# Designing a minibinder against a four-helix bundle protein

This site poses a mixed chemical problem: aromatic rings and small aliphatic side chains lie among charged groups and exposed backbone. A binder must cover the greasy patches without stranding their polar neighbours.

The target is a four-helix bundle protein from Weeksellaceae, possibly one domain of it: MNKIKINLDKSNLNAIVYILMNFEIPVEASNFAFKALLSICEDVCIKLEKKAITERKNTKNFNISLKYFEAFALENVLRLFLDQNNEEHYILNSARLVANQINAKL

The starting binder has 79 residues: QALFKKLKKKYKGKTKDELIEIAMETGKKPGMDSDELKRILRRVEEEAAKASSNPAKRDRLVRNGIIQIIAHLQKYVLN

In silico complex, binder last:
Amino acid sequence: MNKIKINLDKSNLNAIVYILMNFEIPVEASNFAFKALLSICEDVCIKLEKKAITERKNTKNFNISLKYFEAFALENVLRLFLDQNNEEHYILNSARLVANQINAKL
Amino acid sequence: QALFKKLKKKYKGKTKDELIEIAMETGKKPGMDSDELKRILRRVEEEAAKASSNPAKRDRLVRNGIIQIIAHLQKYVLN
Repeated sequence: MNKIKINLDKSNLNAIVYILMNFEIPVEASNFAFKALLSICEDVCIKLEKKAITERKNTKNFNISLKYFEAFALENVLRLFLDQNNEEHYILNSARLVANQINAKL
Repeated sequence: QALFKKLKKKYKGKTKDELIEIAMETGKKPGMDSDELKRILRRVEEEAAKASSNPAKRDRLVRNGIIQIIAHLQKYVLN
């Protein structure tokens, strides 16, 4: 099964984990597609948390491999987060970086 | 939202299996094979099952959810 690689540093990764763990994205009760994508992102978050521990002392960029459906779910969830947050700060920039890399490769 | 509404009209009367076929065709562009797409669709079914134990209502919720997935997949289709 082919995978998508995204390239980021530990600070970008920590920002993504923060979004997935702490941001309660309001989803309409009838939007079962997005509920499904959020469910997939819960599993992705576990993978990302483990990677963050592994790379905690790494000062360089590294790759994270995602299955295509994981990447699809992650991009769509990050885009929803970005739609709800207009402030420019590091967390939003990290979400854009990851979402844009996925979009380019899918 | 607007795309979902448009696709809901376009696919009026389609069965769940027909919508799955459409989703699989649409998912080819973002590189998802049938196994990957099935992982997404299984989660849609699971979320619909949480919302209702009524089989007819669950079927309707699943069909709408699949159309929403097709709308998300369309973002990656060049044509």

All structures and binding effects here come from computation, not experiment. Each design mutates the baseline, the best binder so far, which carries on unchanged unless a replacement is stated.

## Glutamate 36 to isoleucine, isoleucine 40 to phenylalanine, tyrosine 76 to isoleucine

On the binder's third helix, Glu36 hydrogen-bonds to the backbone of target Tyr68 and Phe69, while Ile40 meets target Ile40, Phe69 and Phe72. On the fourth, Tyr76 hydrogen-bonds to target Glu75 and Asn76. Do these mutations strengthen predicted binding?

No, it gets much weaker, and no reliable pose emerges. Isoleucine cannot make those side-chain hydrogen bonds, though the added ring may also contribute.

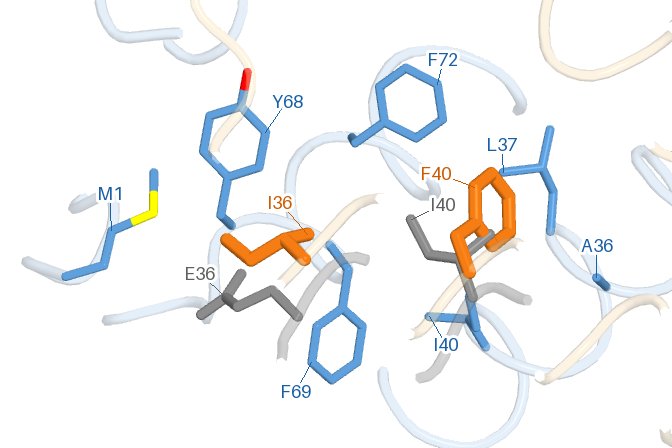
Isoleucine 40 to phenylalanine and glutamate 36 to isoleucine near target Tyr68, Phe69 and Phe72, with old side chains gray, new ones orange and target residues blue. The close-ups each come from a single predicted structure, whose polar contacts are dashed; only those that persist from model to model count as bonds in the text.

## Glutamate 36 to lysine, glutamine 68 to leucine

Binder Glu36 bonds to target backbone, as does fourth-helix Gln68, at target Phe32 and Ala33. Should this count as a predicted gain of binding?

No, it is a large loss, with placement uncertain. Lysine reverses a charge and leucine lacks an amide, so both backbone attachments probably suffer.

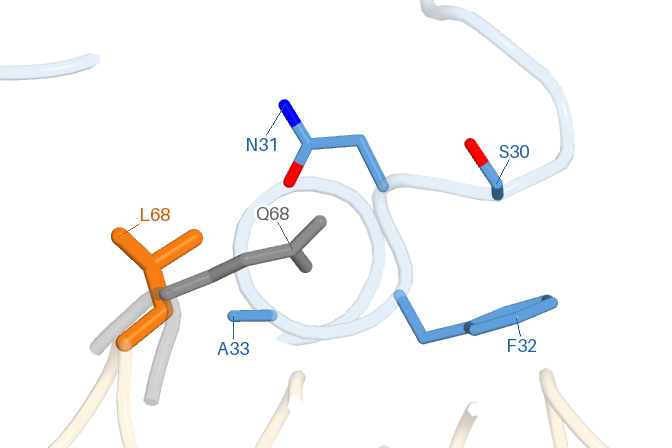
Glutamine 68 to leucine beside target Asn31, Phe32 and Ala33.

## Arginine 43 to tyrosine, alanine 48 to phenylalanine

On the third helix, binder Arg43 forms a salt bridge with target Asp43 and hydrogen-bonds to Ser39. Binder Ala48 grazes target Phe32. Would this variant be expected to outcompete the baseline?

No, it would plausibly lose badly, and its pose is unresolved. Tyrosine cannot supply the charge, and phenylalanine may not fit.

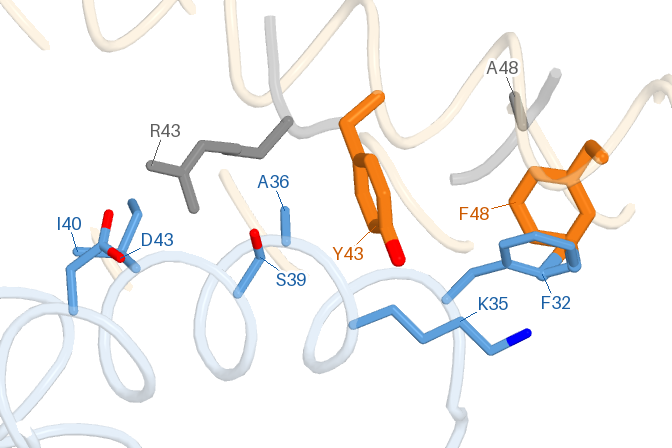
Arginine 43 to tyrosine and alanine 48 to phenylalanine near target Phe32, Ser39 and Asp43.

## Valine 44, leucine 61 and tyrosine 76, each to phenylalanine

Binder Val44 rests on target Ala36, and Leu61 on target Phe32. Binder Tyr76 lies against target Phe72 and Leu106, besides making its hydrogen bonds. Is tighter binding predicted?

No, far looser, with no dependable complex. Crowding or the missing tyrosine hydroxyl could be responsible.

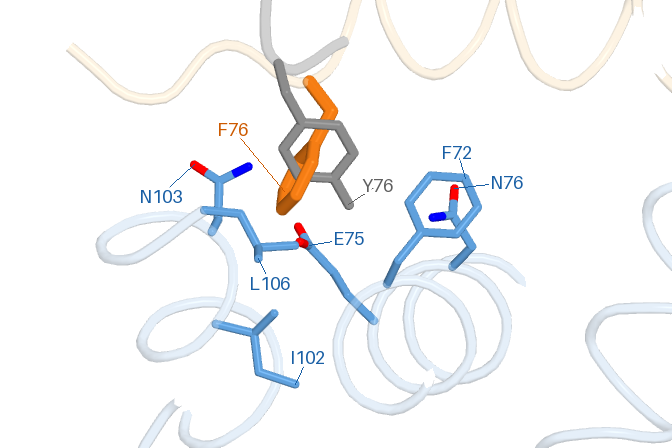
Tyrosine 76 to phenylalanine, laid onto the baseline's pose, near target Phe72, Glu75 and Asn76.

## Valine 44 to alanine, alanine 48 to glycine, isoleucine 69 to lysine

Binder Val44 and Ile69 cover target Ala36 and Ala33 respectively, with binder Ala48 at the edge of target Phe32. True or false: these mutations strengthen modelled binding.

False; it falls sharply, leaving the arrangement unclear. Smaller side chains likely leave gaps, while lysine brings charge to a nonpolar patch.

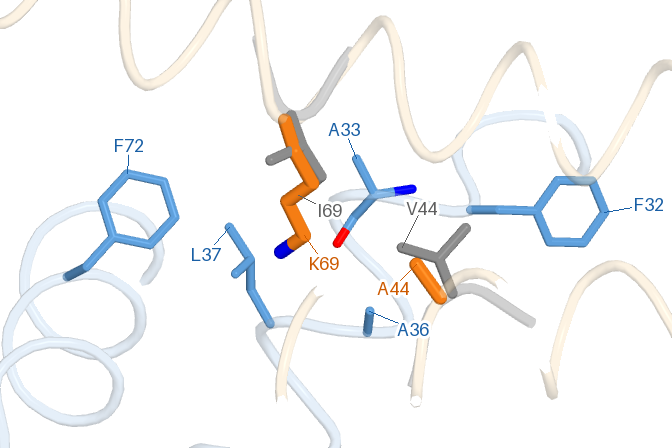
Isoleucine 69 to lysine and valine 44 to alanine, laid onto the baseline's pose, near target Ala33 and Ala36.

## Glutamate 36 to lysine, lysine 75 to arginine

Binder Glu36 holds the target backbone at Tyr68 and Phe69. Binder Lys75, on the fourth helix, hydrogen-bonds to target Asn76. True or false: this makes a weaker predicted binder.

True, much weaker, with no trustworthy pose. Lysine cannot accept backbone hydrogen bonds and may be repelled by target Lys67, although the arginine could share the blame.

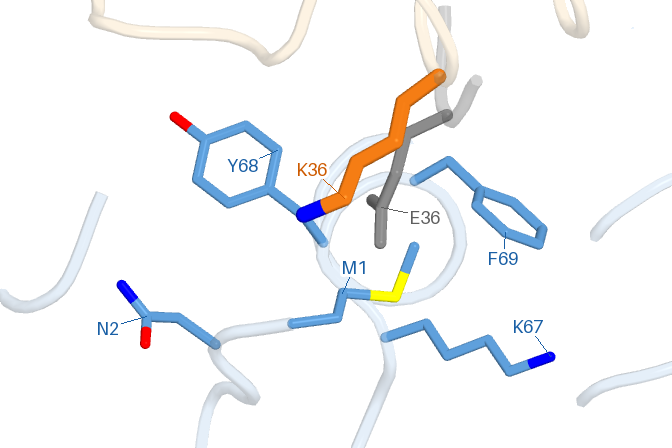
Glutamate 36 to lysine near target Lys67, Tyr68 and Phe69.

## Proline 30 to alanine, arginine 60 to alanine

Binder Pro30, on the second helix, brushes target Tyr68 and Leu106. Fourth-helix Arg60 has no steady partner. Do these mutations strengthen predicted binding?

Yes, and this design becomes the baseline. Binder Ala30 makes a backbone hydrogen bond to target Tyr68, perhaps because removing proline's ring frees the chain. Binder Ala60 makes no lasting contact, but an indirect contribution remains possible.

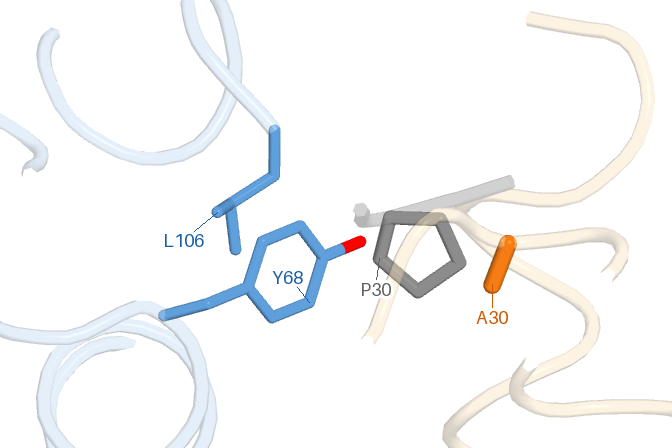
Proline 30 to alanine beside target Tyr68 and Leu106.

## Glutamate 36 to aspartate, arginine 43 to lysine, lysine 75 to glycine

Binder Glu36, Arg43 and Lys75 make polar links to the target's backbone, Ser39 and Asp43, and Asn76 respectively. Should this count as a predicted gain?

No, it loses binding. All those links vanish, though binder Asp36 still touches target Phe69, and Lys43 still touches target Ala36 and Ile40. Shorter reach probably explains the loss.

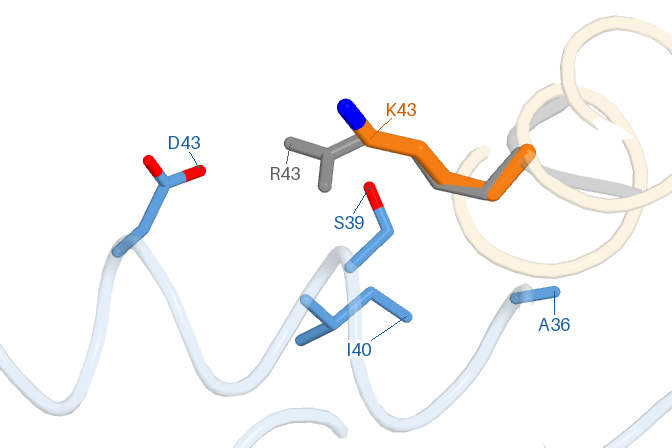
Arginine 43 to lysine near target Ser39 and Asp43.

## Alanine 30 to leucine, glutamate 36 to aspartate, glycine 65 to isoleucine

Binder Ala30 and Glu36 both bond to target Tyr68. Fourth-helix Gly65 skims target Phe32 and Ala33. Would this variant be expected to outcompete the baseline?

No, it would plausibly trail far behind, and its docking is uncertain. Aspartate may fall short, while the larger residues may push the surfaces apart.

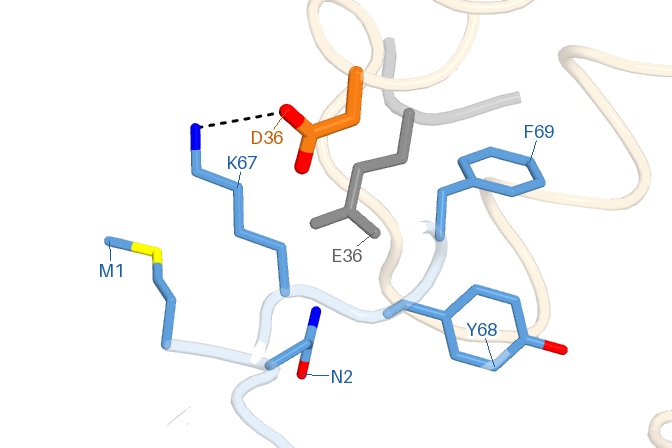
Glutamate 36 to aspartate near target Tyr68 and Phe69.

## Glutamate 36 to valine, glutamate 47 to aspartate, isoleucine 69 to arginine

Binder Glu36 bonds to target backbone, third-helix Glu47 lies along target Phe32, Lys35 and Ala36, and binder Ile69 covers target Ala33 and Leu37. Is tighter binding predicted?

No, much looser, with no settled pose. Lost hydrogen bonds, reduced reach and charge against a greasy surface are all candidate causes.

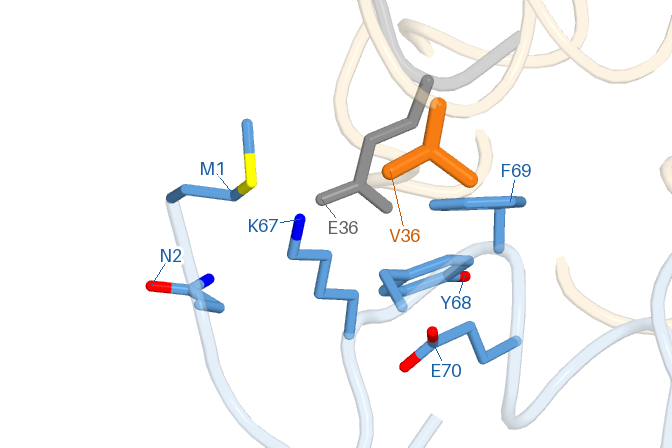
Glutamate 36 to valine, laid onto the baseline's pose, near target Tyr68 and Phe69.

## Aspartate 33 to glutamate, leucine 61 to phenylalanine, glutamine 68 to lysine

Binder loop residue Asp33 grazes target Met1, and Leu61 meets target Phe32. Binder Gln68 now bonds to the backbone of target Ala29, Ser30, Phe32 and Ala33. True or false: these mutations strengthen modelled binding.

False; it drops steeply. Binder Glu33 rests on target Met1 and Phe61 on target Ser30 and Phe32, but Lys68 merely touches target Ala33. The lost backbone bonds probably matter most: an amide both donates and accepts, whereas lysine only donates.

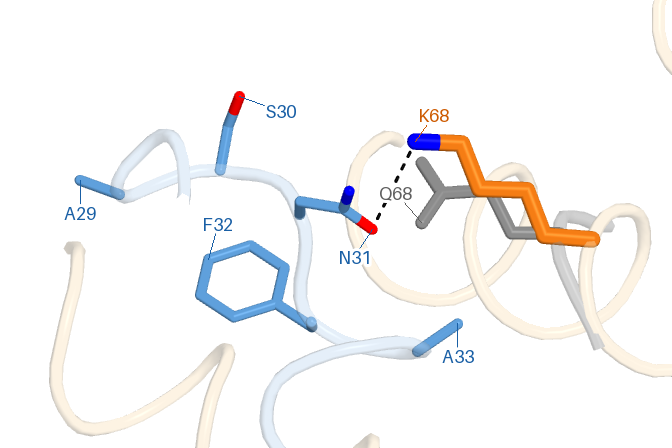
Glutamine 68 to lysine beside target Ala29, Ser30, Phe32 and Ala33.

## Arginine 39 to valine, valine 44 to isoleucine, serine 53 to tyrosine

On the third helix, binder Arg39 touches target Phe69 close to Lys67, and binder Val44 meets target Phe32 and Ala36. Binder loop residue Ser53 has no regular partner. True or false: this makes a weaker predicted binder.

False, it becomes stronger and is the new baseline. Binder Val39 keeps target Phe69 without placing positive charge near Lys67, a plausible benefit. Binder Ile44 rests on target Ala36 and Tyr53 makes no steady contact; the mutations' separate effects are unknown.

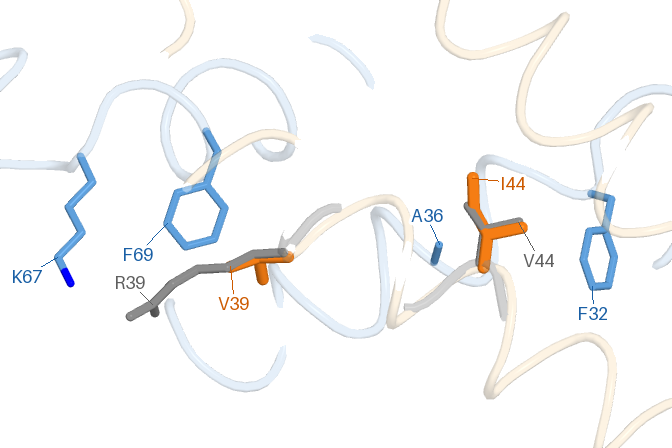
Arginine 39 to valine and valine 44 to isoleucine near target Ala36, Lys67 and Phe69.

## Arginine 43 to lysine, valine 62 to isoleucine

Binder Arg43 engages target Asp43 and both the side chain and backbone of Ser39. Fourth-helix Val62 has no persistent contact. Do these mutations strengthen predicted binding?

No, it stays about the same. Binder Ile62 finds no partner, while Lys43 loses the backbone bond but keeps the other polar links. Lysine can apparently serve here, suggesting that its earlier lost links depended on the surrounding residues.

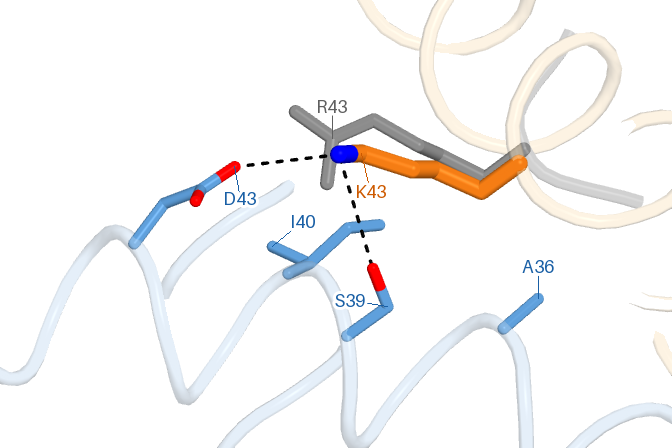
Arginine 43 to lysine beside target Ala36, Ser39 and Asp43.

## Isoleucine 40 to methionine, glutamine 68 to tyrosine

Binder Ile40 nestles among target Ile40, Phe69 and Phe72, and binder Gln68 holds the target backbone around Phe32. Should this count as a predicted gain?

No, it is a heavy loss. Binder Met40 keeps the same partners, but Tyr68 trades the backbone bonds for contact with target Ala33 and Phe34, and neighbouring packing thins. The missing amide is the likelier cause.

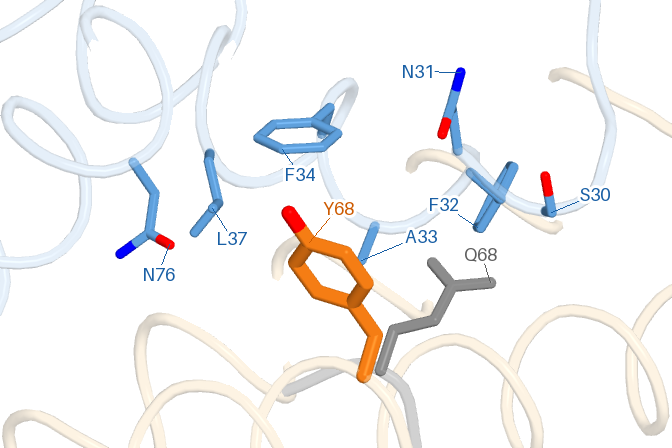
Glutamine 68 to tyrosine near target Phe32, Ala33 and Phe34.

## Isoleucine 40 to phenylalanine, glutamate 47 to valine

Binder Ile40 sits against target Phe69 and Phe72, while binder Glu47 runs along target Phe32 and Lys35. Would this variant be expected to outcompete the baseline?

No, it would plausibly lose by a wide margin, with no convincing pose. The ring may be too bulky, or valine too short.

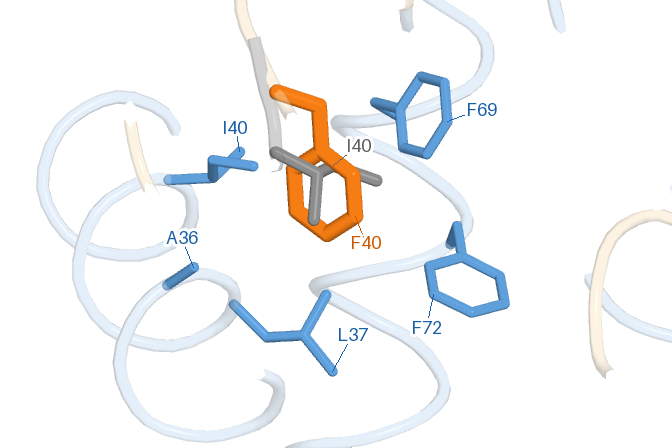
Isoleucine 40 to phenylalanine among target Ile40, Phe69 and Phe72.

## Glycine 31 to aspartate, arginine 43 to serine, glutamate 47 to phenylalanine

Binder loop residue Gly31 brushes target Tyr68, Arg43 pairs with target Asp43, and Glu47 flanks target Lys35. Is tighter binding predicted?

No, far looser, and the binder cannot be placed reliably. Serine cannot form the salt bridge, though either other mutation may also hurt.

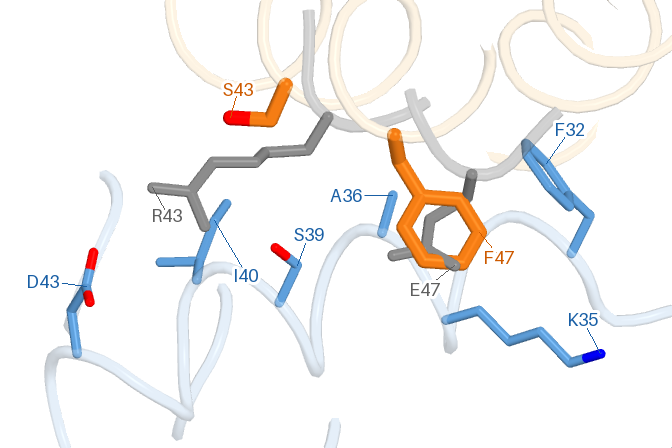
Glutamate 47 to phenylalanine and arginine 43 to serine near target Phe32, Lys35 and Asp43.

## Glycine 31 to proline, isoleucine 44 to valine, lysine 75 to arginine

Binder Gly31 lightly touches target Tyr68, Ile44 covers target Ala36, and Lys75 bonds to target Asn76. True or false: these mutations strengthen modelled binding.

False; it weakens. Binder Pro31 reaches target Leu106 and Val44 regains target Phe32, but Ala30 loses its backbone bond. Binder Arg75 gives up target Asn76 and approaches the like-charged target Arg79. These polar costs probably outweigh the added packing.

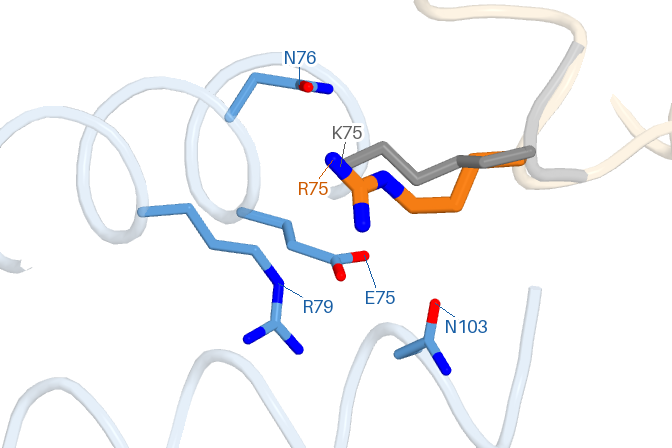
Lysine 75 to arginine near target Glu75, Asn76 and Arg79.

## What this target wants from a binder

The best design carries proline 30 to alanine, arginine 39 to valine, valine 44 to isoleucine, serine 53 to tyrosine and arginine 60 to alanine. It is predicted to bind far better than the start, with a confidently modelled interface.

Its sequence is: QALFKKLKKKYKGKTKDELIEIAMETGKKAGMDSDELKVILRRIEEEAAKASYNPAKRDALVRNGIIQIIAHLQKYVLN

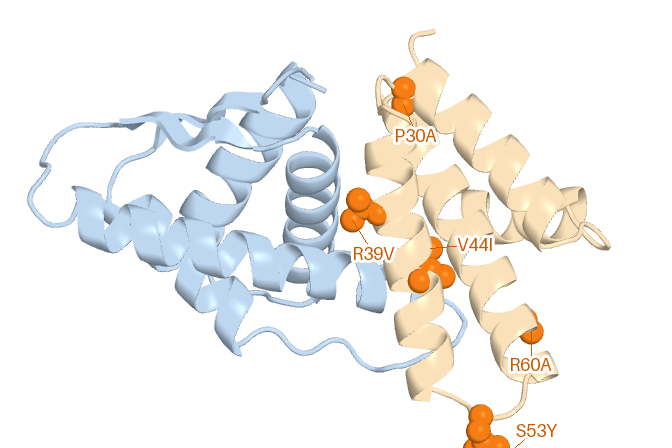
The final complex, with the target pale blue, the binder pale orange and side chains that differ from the start as orange spheres.

The predictions favor a nonpolar core. Binder Met32, Val39, Ile40 and Leu73 cover the target's Tyr68, Phe69 and Phe72 patch, while binder Ile44, Ala48, Leu61 and Ile69 cover target Phe32, Ala33, Ala36 and Leu37.

Around it, they favor precise polar partners: binder Glu36 and Gln68 for exposed target backbone, a long positive side chain at binder position 43 for target Asp43, and alanine at 30, whose backbone bonds to target Tyr68. Binder His72 and Lys75 bond to target Asn76, binder Tyr76 bonds to target Glu75, and binder Glu47 lies along target Phe32 and Lys35.

They disfavor replacing binder Glu36 or Gln68, putting charge at 69, adding bulky rings to the core, and bringing positive groups near target Lys67 or Arg79. Because the mutations always come in groups, each of these preferences remains an inference.